Interviewer: The target is PLP1 from Hepatospora eriocheir: MKNFDNDDFLKSYAQKKFNDLKSNFKEYTDEEELINKTIEGKGTLVVHFFSEEFEKCKILNKKLEEVVREYEKIEFVKINANNCPKMCKSLEIQTLPFLCVFKDGYLINSSVGFEKLGNKENIDQNSLKLFLNQIVK

The starting minibinder is: MALPRSPRGILAFNRAARAELFPPSPDGERFEPPPFDPDENVSPGFLRFLERVMRSLPEMLRERRRRRRQ

Predicted starting complex, target first:
């Protein structure tokens, strides 16, 4: 069997891995780049403002990573809130974790702390999915 | 009603609306954003972002107030 599927397989695999990384939960480190992403966006963008100092932010990041692939119509990104003073002030962020939902460049929803994501101590995965399902209608 | 022309003025004018929409939450961690001068090194992106956030506030406030009454 004459088959060079290895080259095609490796290229397809590399492209799939590259696409997975692009569609995964990207962290922005440059606030201006994320600002421009937000205002140029078509479709739905969920932004998680986090701090590495807070366990609740780590928990929410982990939960978001678990559901990203289920929501192909939502782009998920995150940014360290210590790196985005302009966005934090525009949104008056005083509590983390903070989720924002932008649709076509406009803010349509938010969740402060775990306000819409479960009980006060833990993120409920079902509550997170309910929050996200309302967005994709 | 005319919006203030500077980012500092726009932020001050709309602070009450943002405070009502995004109050501190007891189930979250208190966070103080890093300071910056909103009128220094103003980018077109920042102005556009600020404008879009401010344009979103009235509908978000109506929705939040409607939910709280239910």
């Amino acid at each position: 069997m004459k088959n060079f599927d290895n080259d095609d397989f490796l290229k397809s695999y590399a492209q799939k891995k590259f696409n997975d990384l692009k569609s995964n939960f990207k962290e922005y480190t440059d606030e201006e780049e994320l600002i421009n992403k937000t205002i140029e966006g078509k479709g739905t963008l969920v932004v998680h403002f986090f701090s590495e100092e807070f366990e609740k932010c780590k928990i929410l990041n982990k939960k978001l990573e678990e559901v990203v692939r289920e929501y192909e119509k939502i782009e998920f990104v995150k940014i360290n809130a210590n790196n985005c003073p302009k966005m934090c002030k525009s949104l008056e962020i005083q509590t983390l974790p903070f989720l924002c939902v932008f649709k076509d460049g406009y803010l349509i929803n938010s969740s402060v702390g775990f306000e819409k994501l479960g009980n006060k101590e833990n993120i409920d995965q079902n509550s997170l999915k309910l929050f996200l399902n309302q967005i994709v209608k | 009603m005319a919006l203030p022309r500077s980012p500092r003025g726009i932020l001050a004018f709309n602070r009450a609306a943002r405070a009502e929409l995004f109050p501190p939450s007891p189930d979250g961690e208190r966070f103080e954003p890093p300071p910056f001068d909103p009128d220094e090194n103003v980018s077109p992106g920042f102005l556009r972002f600020l404008e879009r956030v401010m344009r979103s506030l009235p509908e978000m406030l109506r929705e939040r107030r409607r939910r709280r009454r239910q």

Designer: All structures and binding effects here are computed, not measured.

Interviewer: Binder loop residue Gly28 only grazes the target, while Val53 in helix 2 rests on target Leu91. Is G28Y with V53H a gain in affinity?

Designer: No, predicted affinity falls. Tyr28 reaches target Thr95 and Phe114, but His53 leaves Leu91 for Leu107. Losing a hydrophobic contact or glycine's flexibility could be responsible.

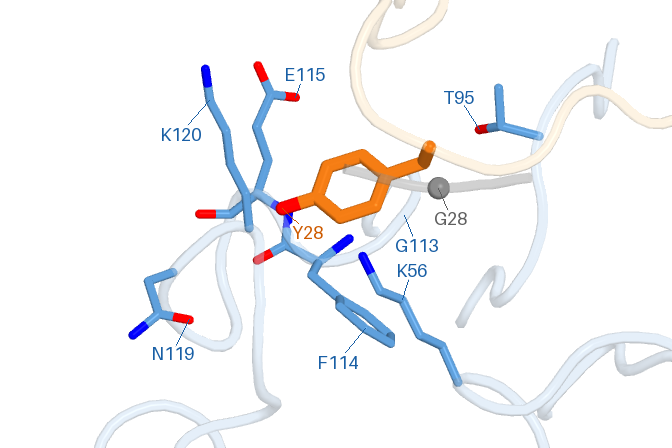
G28Y near target Thr95 and Phe114, with the old side chain gray, the new orange and target residues blue. Throughout, dashed lines are the polar contacts of just the one model drawn; the text follows the consensus of the predictions, so the two can differ.

Interviewer: Binder Phe22 lies against target Leu91, Phe98 and Ser110, Asp27 hydrogen-bonds to the backbone of target Phe114 and Glu115, and Leu50 touches target Ser90. Would F22H, D27A and L50M make the binder better?

Designer: Probably not; it looks worse. His22 bonds to target Ser110 but leaves Leu91 and Phe98, Ala27 drops both of those aspartate bonds, and Met50 hardly reaches Ser90. Any of these losses might matter.

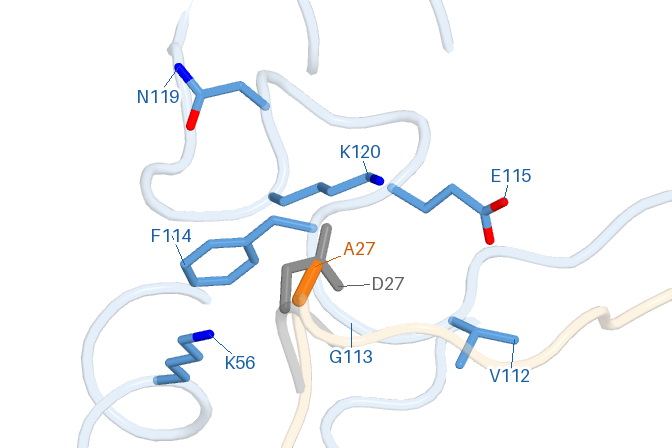
D27A near target Lys56, Phe114 and Lys120.

Interviewer: Next, F22H comes with S25R and P26S. Binder Ser25 contacts target Thr95 and Val112, while Pro26 has no steady partner. Is this mutant stronger or weaker than the running best?

Designer: Neither, it is predicted about on par. His22 bonds to target Ser110 and Glu115, Arg25 meets Glu115, and Ser26 bonds to target Lys120. These polar contacts may offset lost hydrophobic packing.

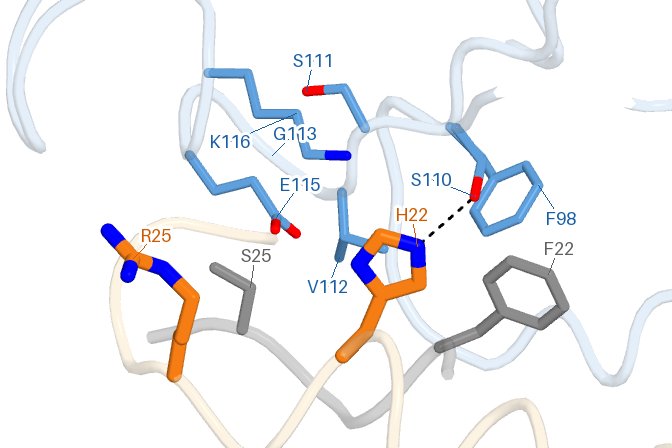
F22H and S25R near target Ser110, Val112 and Glu115.

Interviewer: Binder Pro24 skims target Gln94 and Thr95, and Met60 in helix 2 covers target Leu107, Ile108 and Asn109. Are P24S and M60N neutral together?

Designer: No, they are predicted to be detrimental. Ser24 has no steady contact, and Asn60 scarcely reaches the target strand. A short polar residue probably suits that greasy patch poorly, though the loop may also miss proline's stiffness.

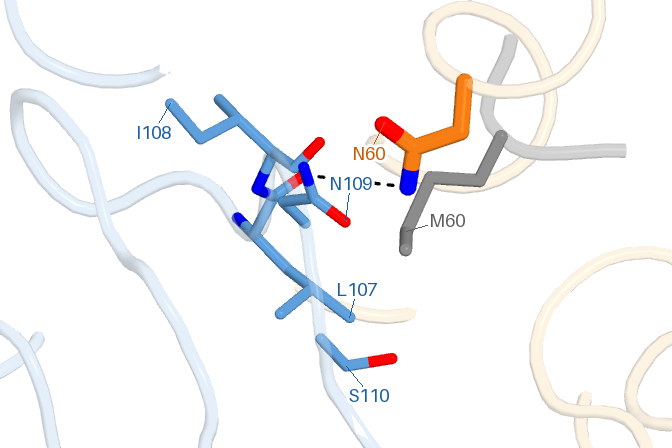
M60N near target Leu107, Ile108 and Asn109.

Interviewer: Binder Pro33 touches target Cys88, and Phe46 in helix 2 touches target Lys86. After P33A and F46T, plus F22H, does the binder attach better?

Designer: No, about as before in the model. Ala33 and Thr46 keep those partners, and His22 bonds to target Ser110 and Glu115. The smaller side chains seem to preserve enough contact.

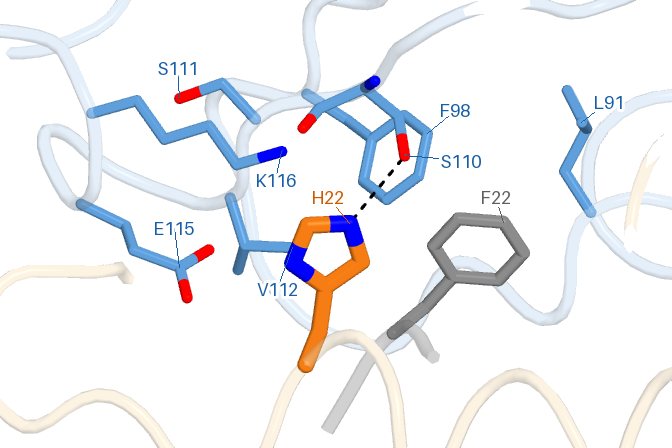
F22H near target Phe98, Ser110 and Glu115.

Interviewer: Binder Ser25 bonds through its backbone to target Thr95, and Phe46 leans on target Lys86. Is S25P with F46A an upgrade?

Designer: No, a predicted downgrade. Pro25 still touches target Thr95 but loses the bond, perhaps because proline has no backbone NH. Ala46 still meets Lys86, though with less surface to offer.

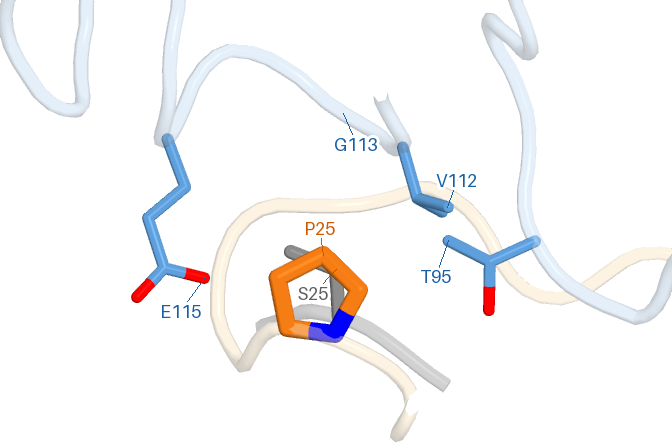
S25P near target Thr95 and Val112.

Interviewer: In the binder loop, Asp27 bonds to target Phe114 and Glu115, Glu29 rests on target Phe54, and Pro34 on target Asn82 and Pro85. Do D27V, E29L and P34W raise affinity?

Designer: No, they reduce computed affinity. Val27 pairs its backbone with target Phe114 and Leu29 keeps the old contacts, but Trp34 only brushes Pro85. Tryptophan may fit that spot poorly, although it is not tested alone.

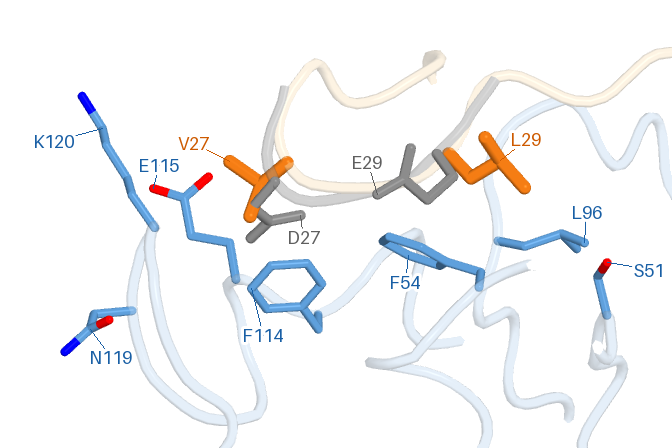
D27V and E29L near target Phe54, Leu96 and Phe114.

Interviewer: In helix 2, binder Phe49 sits among target Ile35, Thr38, Ile39, Met87, Ser90 and Phe102, while Arg52 contacts target Ile39, Gly105 and Tyr106. Would F49L and R52N improve things?

Designer: Probably not; the design looks unchanged. Leu49 retains target Ile35, Met87 and Phe102, and Asn52 bonds to the backbone of target Gly105. A smaller hydrophobic residue appears adequate in this pocket.

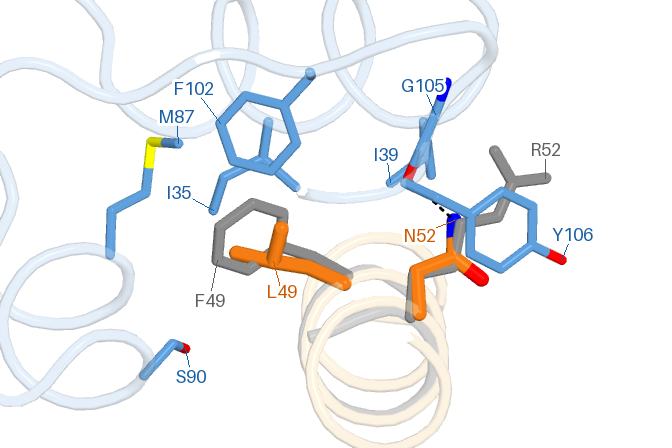
F49L and R52N near target Ile35, Phe102 and Tyr106.

Interviewer: In helix 1, binder Leu11 touches target Lys89, while Arg18 bonds to the backbone of target Lys89 and Ser90 and salt-bridges Glu92. With L11V, R18Q and R52N, is binding stronger or weaker?

Designer: Stronger, by prediction, so this becomes the running best. Val11 has no steady contact, Gln18 bonds to the backbone of target Leu91, and Asn52 to that of Gly105. Binder Arg15 now settles against target Lys89 and Ser90. Helix 1 may sit better, but no single change can take the credit.

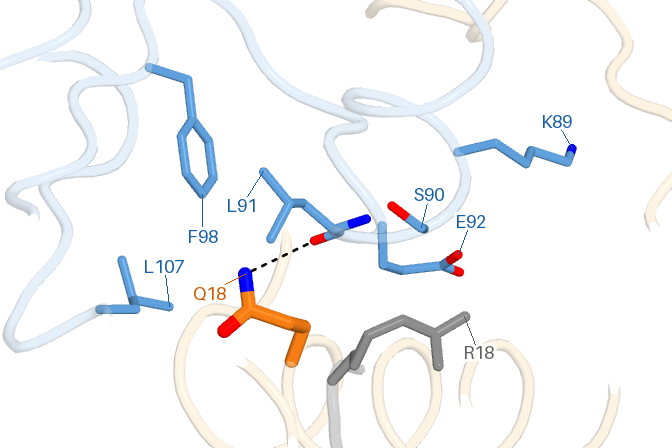
R18Q near target Ser90, Leu91 and Glu92.

Interviewer: Binder Asn14 grazes target Ser90, Glu29 contacts target Phe54 and Leu96, and Ser43 bonds to target Glu32. Are N14D, E29M and S43K neutral?

Designer: No, the model finds them detrimental. Met29 adds packing against target Leu96, but Asp14 has no steady partner and Lys43 loses the Glu32 bond. Binder Arg15 also leaves target Lys89 and Ser90, so the losses probably outweigh the gain.

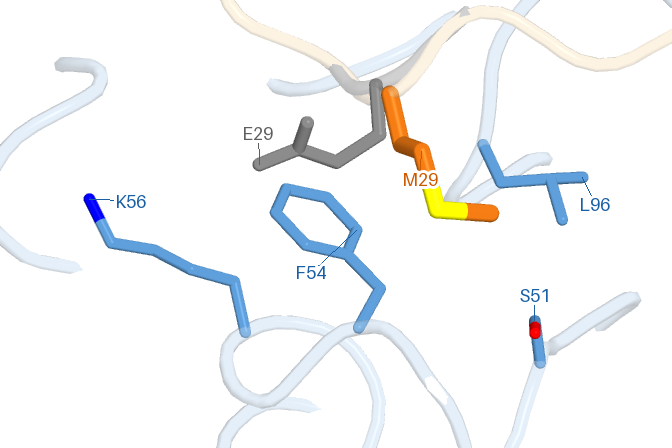
E29M near target Phe54 and Leu96.

Interviewer: Binder Arg15 lies along target Lys89 and Ser90 and salt-bridges Glu92, while Val53 touches target Leu91. After R15D and V53M, does the binder attach better?

Designer: No, it is expected to attach far less well. Asp15 pairs with target Lys89 but puts negative charge beside Glu92, and Met53 spreads over target Ser90 and Leu91. Repulsion or crowding could explain the drop.

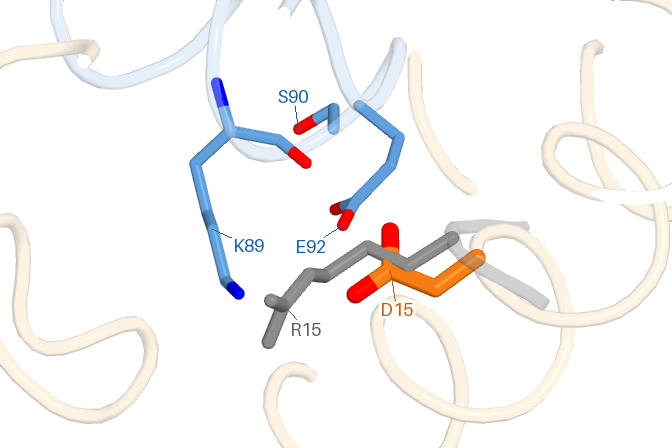
R15D near target Lys89, Ser90 and Glu92.

Interviewer: Binder Asp27 now contacts target Lys56, Phe114 and Lys120, and Phe46 touches target Ile35 and Lys86. Is D27A with F46T an upgrade?

Designer: Yes, a predicted upgrade, and both changes carry forward. Ala27 forms a backbone-to-backbone bond with target Phe114, Thr46 bonds to target Glu32, and binder Ser25 gains a bond to target Glu115. Smaller residues may allow a closer fit. Each appears earlier in a mutant that brings no gain, so the accompanying changes seem to matter.

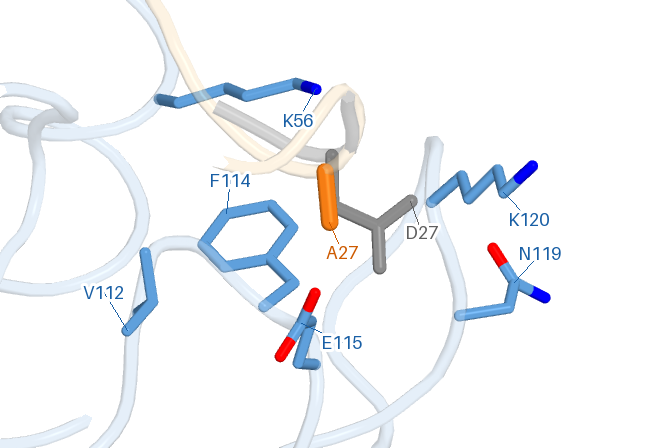
D27A near target Phe114, Glu115 and Lys120.

Interviewer: Binder Phe22 now covers target Phe98, Asn109, Ser110 and Val112, and Arg48 in helix 2 touches target Ile39. Do F22H and R48E gain affinity?

Designer: No, modelled affinity drops. His22 bonds to target Ser110 and Glu115 but leaves Phe98, while Glu48 keeps Ile39. Lost aromatic packing or the charge reversal may be the cost.

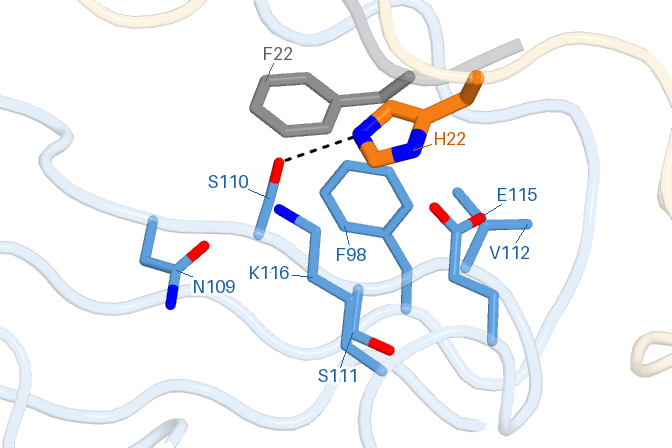
F22H near target Phe98, Ser110 and Glu115.

Interviewer: Binder Pro33 rests on target Cys88 and Lys89. Would pairing F22H with P33A instead make the binder better?

Designer: Probably not; it looks worse. His22 again leaves target Phe98, and Ala33 keeps only Cys88. Thinner packing at both loop positions is a plausible cause.

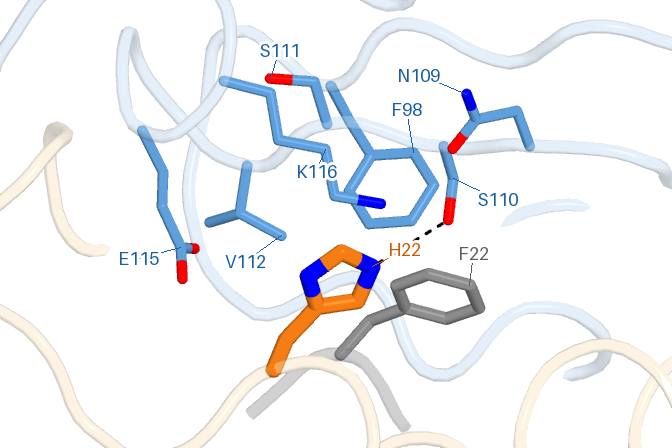
F22H near target Phe98, Ser110 and Val112.

Interviewer: Binder Gln18 bonds to target Leu91, Ser25 to target Thr95 and Glu115, and Thr46 to target Glu32. Is the Q18R, S25M, T46F mutant stronger or weaker than the running best?

Designer: Far weaker, in the prediction. Arg18 keeps its bond and adds one to target Ser110, but Met25 loses steady contact, and Phe46 trades the Glu32 bond for contact with target Ile35. The two small hydroxyl residues probably serve as anchors.

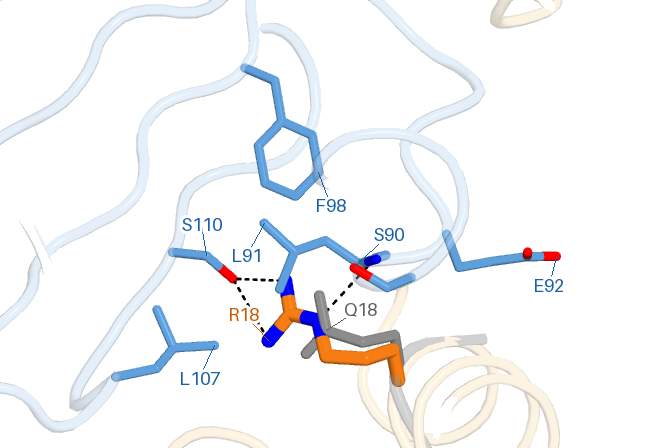
Q18R near target Leu91, Leu107 and Ser110.

Interviewer: Binder Phe22 sits against target Phe98, loop residue Phe36 against target Pro85, Lys86 and Lys89, and Arg48 against target Ile39. Are F22Q, F36L and R48H neutral?

Designer: No, their computed effect is detrimental. Leu36 and His48 keep their partners, whereas Gln22 leaves target Phe98 and bonds to the backbone of Leu91 and Glu92. Again, hydrogen bonds may not repay the loss of the phenyl ring.

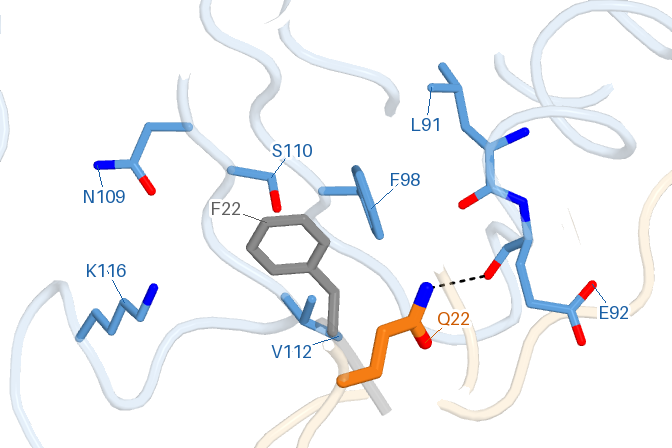
F22Q near target Leu91, Glu92 and Phe98.

Interviewer: Binder Pro26 touches target Lys120, Phe31 nestles among target Ala81, Cys88, Ile93, Gln94 and Leu96, and Pro33 meets target Cys88 and Lys89. After P26Y, F31W and P33L, is attachment better?

Designer: No, predicted attachment is much poorer. Tyr26 loses target Lys120, yet Trp31 adds target Phe54 and Asn82, and Leu33 adds Ile93. The contacts don't readily explain so large a fall; added bulk and the loss of two prolines may distort the loop.

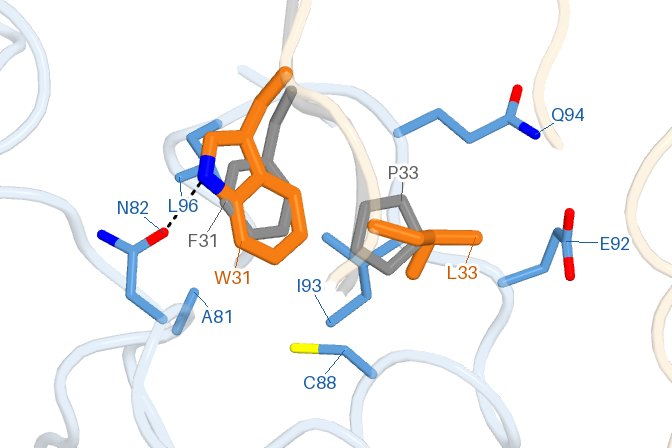
F31W and P33L near target Asn82, Cys88 and Ile93.

Interviewer: Binder Phe49 fills the pocket around target Ile35, Met87, Leu91 and Phe102, Arg55 skims target Tyr106, and Pro33 sits as before. Are P33L, F49E and R55F an upgrade?

Designer: No, a large predicted downgrade. Glu49 bonds to target Ser90 but loses Leu91 and Phe102, Leu33 keeps only Cys88, and Phe55 remains peripheral. Placing a charge in a hydrophobic pocket is a likely cost, though P33L also appears in the previous steep decline.

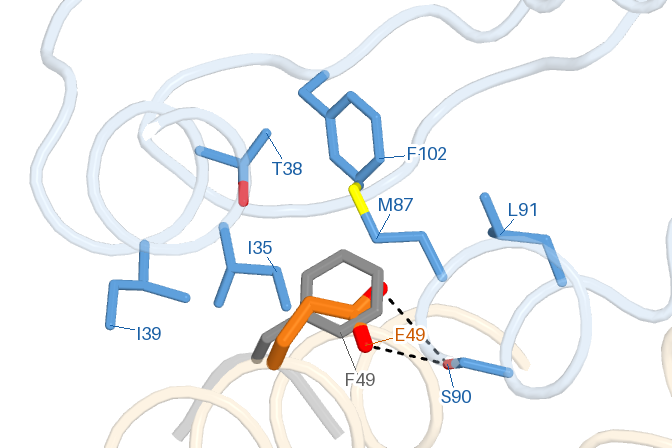
F49E near target Ile35, Met87 and Phe102.

Interviewer: Which design is best overall?

Designer: The one carrying L11V, R18Q, D27A, F46T and R52N. It is predicted to bind better than the start, with a confidently modelled interface: MALPRSPRGIVAFNRAAQAELFPPSPAGERFEPPPFDPDENVSPGTLRFLENVMRSLPEMLRERRRRRRQ

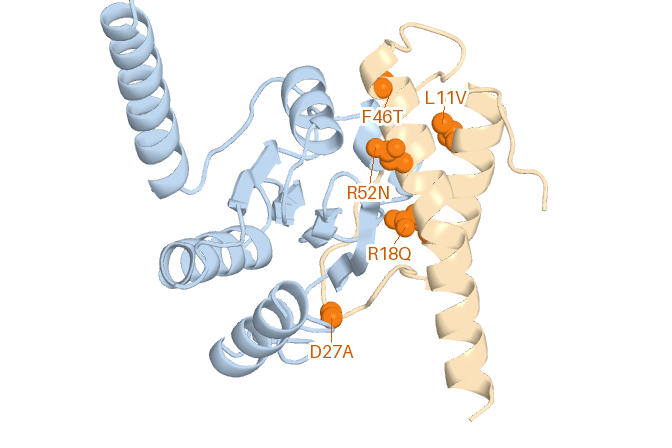
The final complex, with the target pale blue, the binder pale orange and side chains that differ from the start as orange spheres.

Interviewer: What does this target want from a binder?

Designer: The predictions favor hydrophobic anchors: binder Phe22 against target Phe98 and Val112, Phe31 beside target Ile93 and Leu96, and phenylalanine or perhaps leucine at 49 by target Met87 and Phe102. Binder Val53 and Met60 extend that surface over target Leu91 and Ile108.

Around these, they favor binder Arg15 beside target Glu92, and compact hydrogen-bonding residues: Gln18 to target Leu91, Ser25 to target Thr95 and Glu115, Ser43 and Thr46 to target Glu32, and Asn52 to target Gly105. The loop fares best with alanine at 27 and its prolines intact.

They disfavor acids at binder positions 15 and 49, polar replacements at 22 and 60, and bulky additions to the loop. Because every mutant combines changes, each of these preferences remains an inference.